# Fitting an antibody to a BrnT family toxin

One helical phenylalanine of this bacterial BrnT family toxin offers an antibody two holds: a ring to lean against and a backbone to hydrogen-bond with. All structures and binding outcomes here are computed, not measured.

Target: MKKMIFEWDDKKNTSNKRSHGVSFEEAQTVFFDENAIEFDDPDHSIQEERFILLGLSQSLKVLVVCHCYRIDESKIRIISARKATKKEQGVYLRRSL

Starting antibody Fv: VH: QVQLQESGPGLVKPSETLSLTCTVSGFSFESSFWHWVRQAPGKGLEWLGVIDSDGNTDYNTPFTSRLTISVDTSKNQFSLKLSSVTAADTAVYYCARLRGLYLGHWGQGTLVTVSS VL: EIVLTQSPDFQSVTPKEKVTITCRASQSLGIFRHWYQQKPDQSPKLLIKHVKQLQSGIPSRFSGSGSGTDFTLTINSLEAEDAATYYCQQTFSSPRTFGQGTKLEIK

Here is the predicted structure of the unmutated complex.
Amino acid sequence: MKKMIFEWDDKKNTSNKRSHGVSFEEAQTVFFDENAIEFDDPDHSIQEERFILLGLSQSLKVLVVCHCYRIDESKIRIISARKATKKEQGVYLRRSL
Amino acid sequence: QVQLQESGPGLVKPSETLSLTCTVSGFSFESSFWHWVRQAPGKGLEWLGVIDSDGNTDYNTPFTSRLTISVDTSKNQFSLKLSSVTAADTAVYYCARLRGLYLGHWGQGTLVTVSS
Amino acid sequence: EIVLTQSPDFQSVTPKEKVTITCRASQSLGIFRHWYQQKPDQSPKLLIKHVKQLQSGIPSRFSGSGSGTDFTLTINSLEAEDAATYYCQQTFSSPRTFGQGTKLEIK
């Protein structure tokens, strides 16, 4: 049995933490928020389908997590992550509470 | 608009190879994952396996020795071969397209009967 | 392999009644749980992705919820067209597995 595995580029994680104050380690916790909302990300789906997950991290921050899925090991690749805007937080709260 | 349609023989003899093709129309260049799922008469859904556009596969454990999934992107097709079939392989076979982690588009299904 | 157990296996229901179908997993699975509807002689159709997210075009009488190892599909006012078999699915681990199905019939 293979469990869901999260992966990312380590250099992108470092730059994402610098730029947005969010690590990918924190971003992966959003996938265990049962109230999270997934959207398509068609503007960035050139070579692979990309998605945006809006949800609550383990640190109780509402995040936007850009990701894609891998086939062979139930892997999720985290591409970028940031804090949700006030408008996006509103969307999350209306759907989750 | 993506549509999937299964084709292949509806009758296969025991010990032979079941061979099906899924033709995709409206196929986008987007990376996608193409699945086979089957359903024995009166039974539930059983996932068989998946292939991506690069030919990488993952198969359900009971089928790893008998199942081959292949893709031909020039024809917008992917295929299933299941060797050494028995009556237990009689089922409706569905092809499906993965979206994220869920099967968002399904073919209509084709019944394959394994019988002498 | 993660086993999904649905309850009930079968239910005969009257239109406009509320129906609840439960799917129990062997472990907690996050958002990696989904619901499909299969009408007689048709292919399955996605109803709800990621526990609660209703698929586009699906009537609002369908809803999902989940907690820990359990998640549910609710039909708040059953219509005759909802007579079908319903399957839960997990995509947390390979192999991806379905529940055994719940058949709903109209009285």

Numbering is sequential along each chain. H: and L: mark the antibody's heavy and light chains, while target residues, such as that phenylalanine, F31, have no prefix. Each step starts from the incumbent, the best design so far, and only improvements carry forward.

## L:F92→E

Can L:F92→E out-bind the starting design? No, it is predicted to fall short. In CDR-L3, phenylalanine rests against K3, M4 and F32 and shares a backbone hydrogen bond with M4. Glutamate keeps only the packing with M4, probably because a charge suits this largely nonpolar patch poorly.

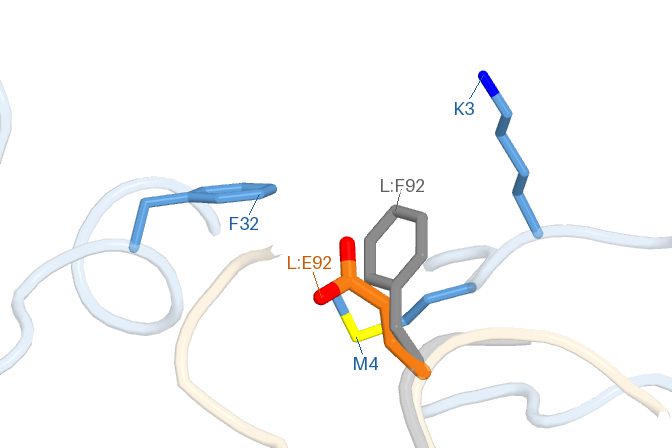
L:F92→E beside K3, M4 and F32, with the old side chain gray, the new one orange and target residues blue. In every panel, a dashed line is a polar contact in that particular model; the text follows the consensus of the predictions, so the two can differ.

## L:I31→H

Is L:I31→H better, worse or the same for binding? About the same, as modelled. Histidine preserves this CDR-L1 position's backbone bond to F31 and its packing against F31 and L53, suggesting that either shape serves.

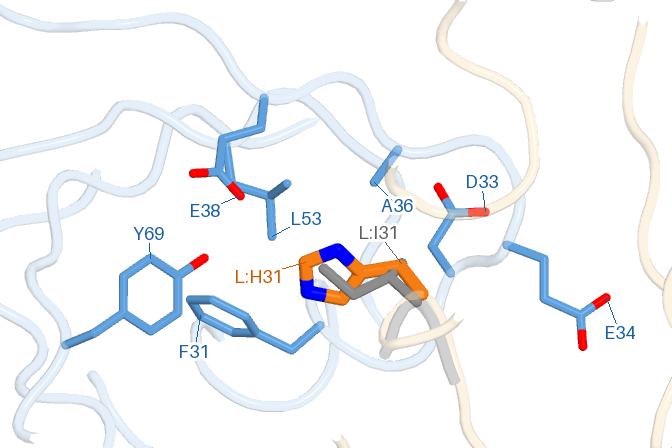
L:I31→H with F31, E38 and L53.

## H:G100→A and L:G30→R

How do H:G100→A and L:G30→R affect the bound state? They are predicted to destabilise it. Both glycines only graze the target. Alanine in CDR-H3 now meets F51 and Y69, and arginine in CDR-L1 meets F32, but L:F32 and L:F92 both lose contact with target F32. Arginine may crowd them out, though neither replacement is tested alone.

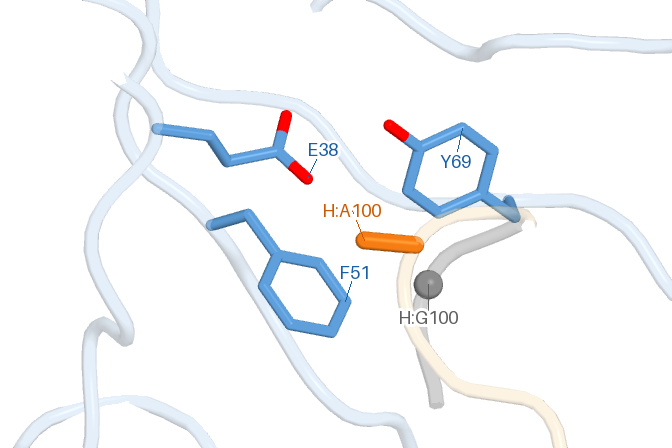
H:G100→A with E38, F51 and Y69.

## H:R99→I

Can H:R99→I out-bind the incumbent? No, the prediction is roughly a tie. This CDR-H3 arginine forms salt bridges with D40 and E49 and lies against F51, whereas isoleucine merely brushes F51. The contacts do not explain why losing the bridges costs so little.

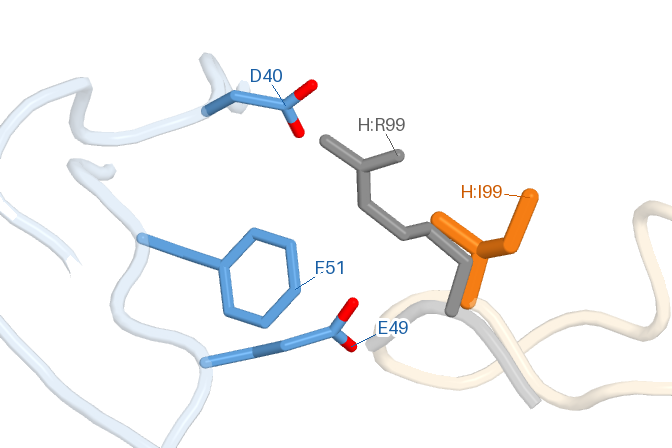
H:R99→I with D40, E49 and F51.

## L:I31→Y

Does L:I31→Y bind better, worse or the same? Predicted binding is about the same. Tyrosine still covers F31 and L53, gaining a hydrogen bond to E38 while losing the backbone bond to F31. The two changes may cancel.

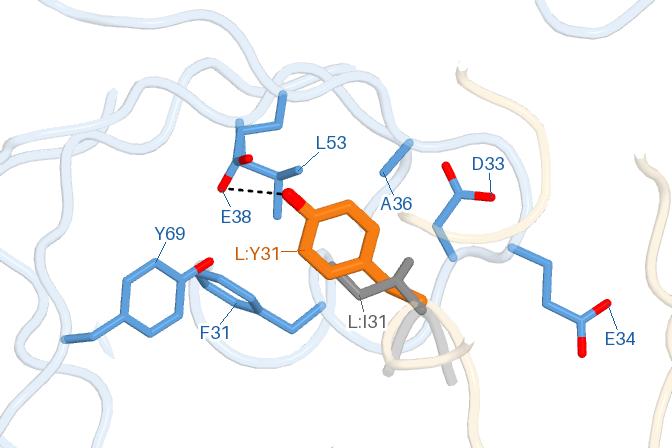
L:I31→Y with F31, E38 and L53.

## H:G100→F and L:F92→Q

What do H:G100→F and L:F92→Q do to the bound state? They greatly destabilise it in the prediction. The antibody cannot be placed reliably, so its new contacts are unknown. A ring may not fit where glycine skirts F51 and Y69, and glutamine removes the ring beside M4 and F32. Either or both could be responsible.

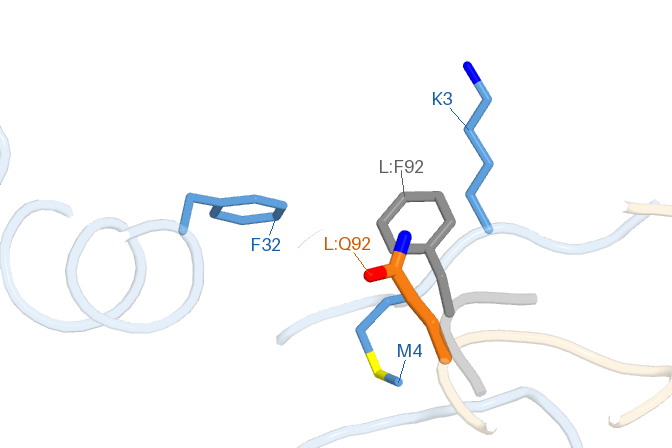
L:F92→Q laid onto the earlier design's pose, with K3, M4 and F32.

## H:G100→S

Can H:G100→S out-bind the incumbent? Yes, it is predicted to. Where glycine hardly reaches the target, serine hydrogen-bonds to E38 and Y69 and nestles against F51 and Y69, although L:H50 loses its own bond to E38. A small hydroxyl seems well matched to these polar partners, and the replacement is kept.

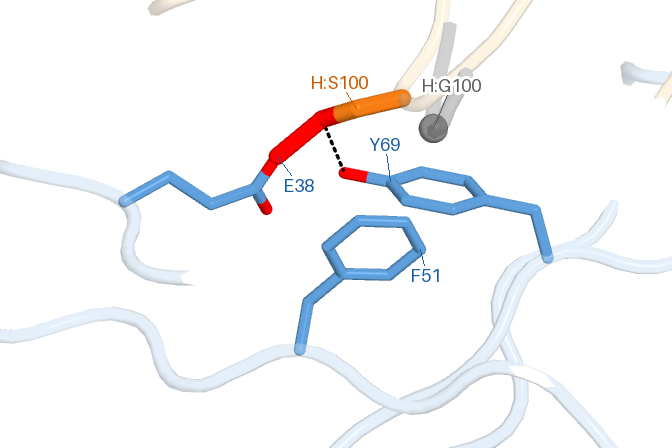
H:G100→S with E38, F51 and Y69.

## H:L101→F

Is H:L101→F better, worse or the same as the new incumbent? Worse, by prediction. This CDR-H3 leucine touches Y69, and phenylalanine also reaches M4 and I76, but H:F33 loses contact with R70. The extra bulk may disturb how the heavy chain sits.

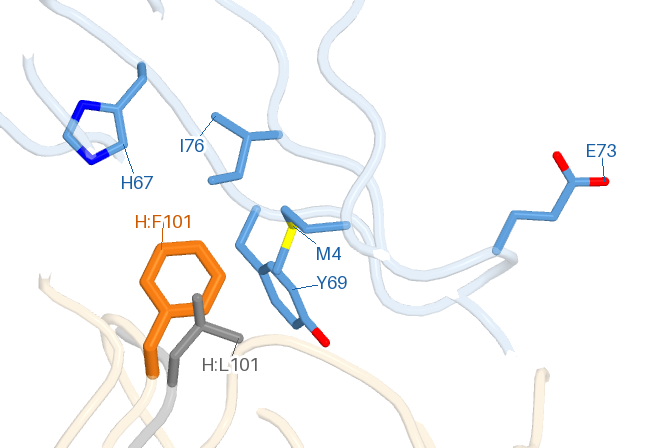
H:L101→F with M4, Y69 and I76.

## H:D58→A

How does H:D58→A affect the bound state? The modelled complex is destabilised. Aspartate in CDR-H2 lies near the similarly charged D72, while alanine has no lasting target contact. Removing a repulsion would ordinarily help, and a few contacts even form elsewhere, so the interface leaves this result unexplained.

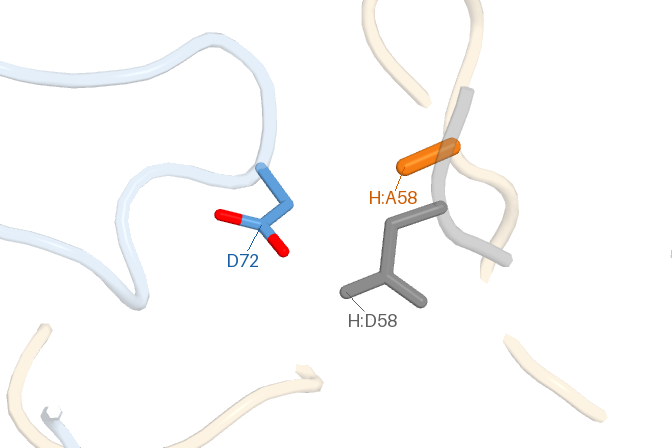
H:D58→A with D72.

## L:S93→A

Can L:S93→A out-bind the incumbent? Yes, in the prediction it can. Serine in CDR-L3 touches K3, while alanine touches both K3 and M1. A methyl group plausibly suits methionine and the hydrocarbon stem of lysine better than a hydroxyl does. It joins H:S100 in the incumbent.

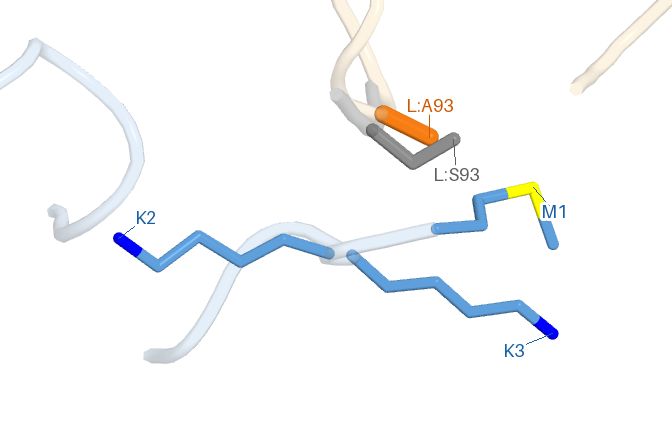
L:S93→A with M1, K2 and K3.

## L:R96→H

Is binding better, worse or the same with L:R96→H? It is computed to be about the same. This CDR-L3 arginine hydrogen-bonds to the backbone of D72 and E73 and forms a salt bridge with E73. Histidine holds no persistent contact, so the tie has no evident structural explanation.

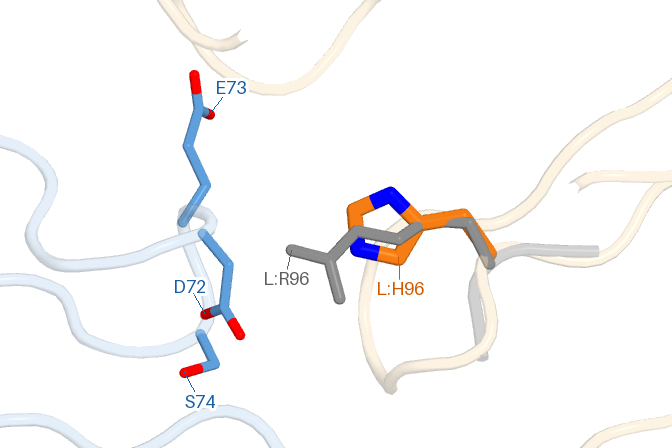
L:R96→H with D72, E73 and S74.

## H:R97→W and L:K52→D

What is the impact of H:R97→W and L:K52→D on the bound state? A large predicted destabilisation. Tryptophan gives up a CDR-H3 salt bridge to E49. In CDR-L2, aspartate trades lysine's hydrogen bonds with N35 and the S96 backbone for a salt bridge to R95. The antibody shifts, with H:F33 sliding from D72 and E73 to I71. The two replacements' effects cannot be separated.

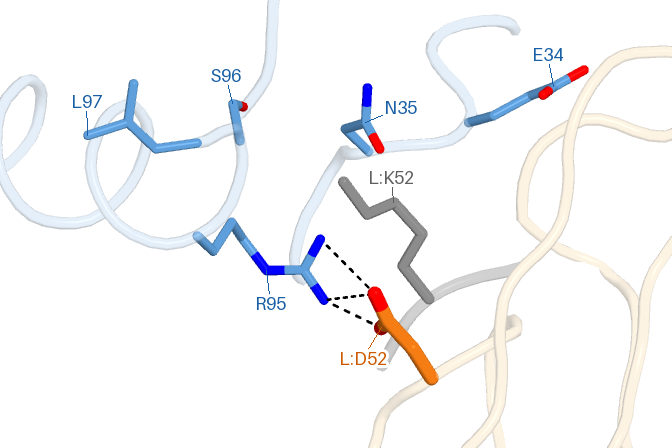
L:K52→D with N35, R95 and S96.

## H:L98→G and H:L101→G

Can H:L98→G with H:L101→G out-bind the incumbent? Yes, the pair is predicted to. H:L98's packing against E73 fades, and H:L101's against M4 and Y69 disappears. Instead, the backbones of H:G101 and H:R99 hydrogen-bond to E73, H:D52 bonds to the D72 backbone, and L:F32 reaches F6. Shedding bulk may let E73 settle against the CDR-H3 backbone. Both glycines carry forward, with the credit belonging to the pair.

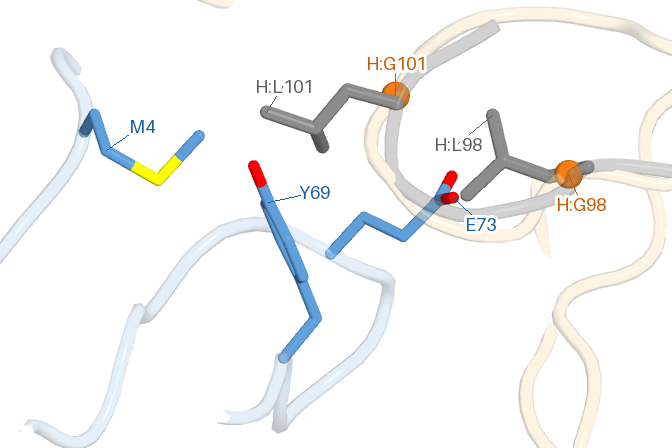
H:L98→G and H:L101→G with M4, Y69 and E73.

## H:Y102→L and L:R96→E

Do H:Y102→L and L:R96→E leave binding better, worse or the same? Far worse, as modelled. The CDR-H3 tyrosine only skims E38, and leucine makes no stable contact. Glutamate bridges to K75 but loses arginine's bonds to the D72 and E73 backbone, and H:F33 again moves to I71. Repulsion from this acidic loop is plausible, although leucine may contribute.

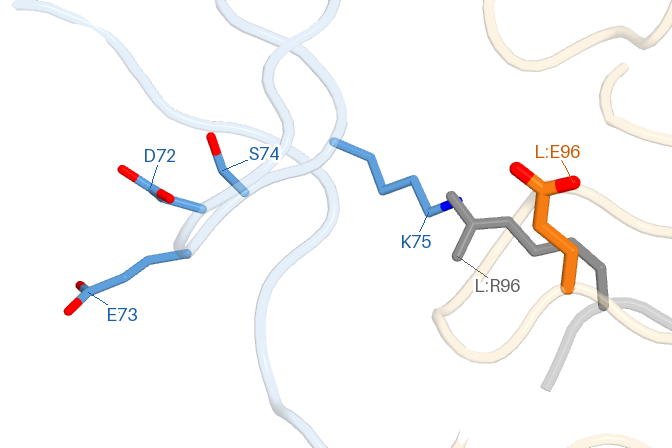
L:R96→E with D72, E73 and K75.

## L:G30→D

How does the bound state respond to L:G30→D? It is predicted to be greatly destabilised. Glycine sits at the edge of F31 and F32, and the variant yields no trustworthy binding arrangement. There may be little room for a side chain beside these rings, especially a charged one.

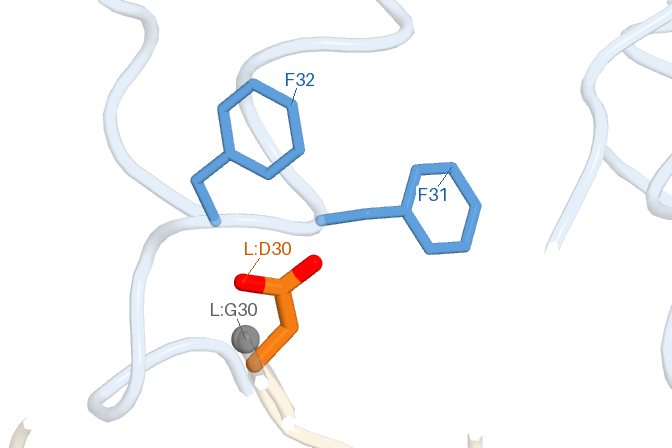
L:G30→D with F31 and F32.

## H:F27→L

Can H:F27→L out-bind the incumbent? No, they come out about level in the prediction. Neither side chain at this CDR-H1 position keeps contact with the target, which probably makes the hydrophobic swap neutral.

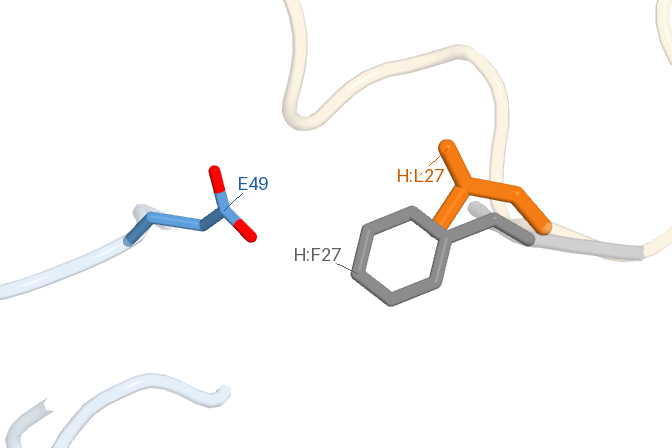
H:F27→L with E49.

## L:R96→N

Is L:R96→N better, worse or the same for binding? It is predicted to be worse. Asparagine loses the bonds to the D72 and E73 backbone. Histidine loses those too, yet ties on an earlier incumbent, so the cost may lie in the wider loosening here: H:F33 leaves R70, H:D52 releases D72, and L:F32 leaves F6.

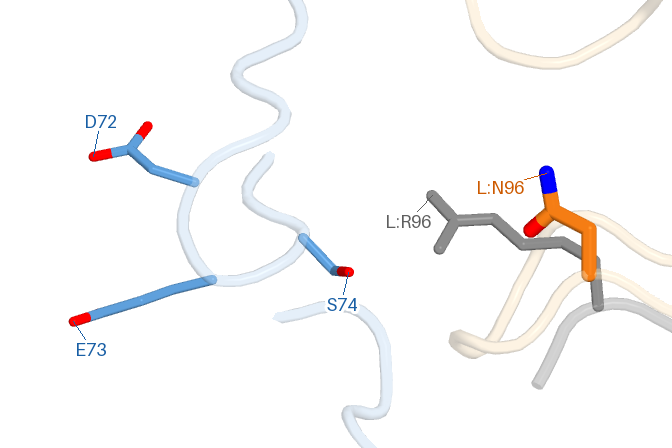
L:R96→N with D72, E73 and S74.

## The resulting design

The overall best combines H:L98→G, H:G100→S, H:L101→G and L:S93→A, and is predicted to bind far better than the start.

Its sequence: VH: QVQLQESGPGLVKPSETLSLTCTVSGFSFESSFWHWVRQAPGKGLEWLGVIDSDGNTDYNTPFTSRLTISVDTSKNQFSLKLSSVTAADTAVYYCARGRSGYLGHWGQGTLVTVSS VL: EIVLTQSPDFQSVTPKEKVTITCRASQSLGIFRHWYQQKPDQSPKLLIKHVKQLQSGIPSRFSGSGSGTDFTLTINSLEAEDAATYYCQQTFASPRTFGQGTKLEIK

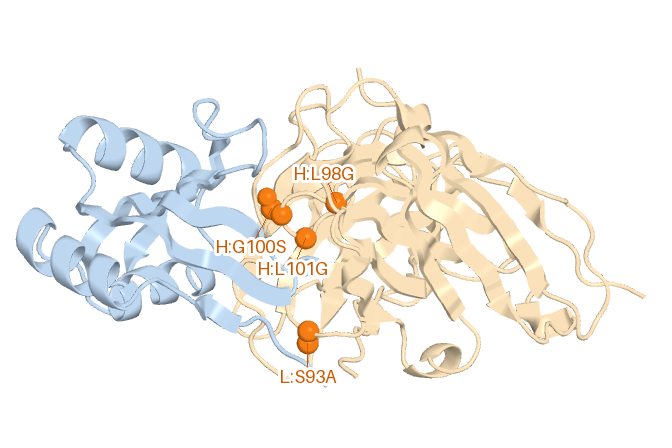
The whole final complex, with the target pale blue, the antibody pale orange and side chains that differ from the start as orange spheres.

## What this target wants

Around M4, F31 and F32, the predictions favor nonpolar light-chain partners: rings at L:F32 and L:F92, alanine at L:A93 toward M1, and glycine left at L:G30. L:I31 and L:S94 add backbone hydrogen bonds, with the former tolerating histidine or tyrosine.

Around E38, Y69 and E73, they favor small CDR-H3 residues: a hydroxyl at H:S100 and the glycine pair H:G98 and H:G101. H:F33 and L:R96 hold the loop containing D72 and E73, while L:R33, L:K49 and H:R97 pair with E34, E38 and E49 respectively. The salt bridges of H:R99 appear dispensable, and histidine can stand in for L:R96 in the one setting tried.

The predictions argue against acids replacing L:G30 or L:F92, a bulky ring in place of H:G101, asparagine replacing L:R96, and alanine replacing H:D58. Charge reversals at L:K52 and L:R96 also look risky, though each is seen only alongside another replacement.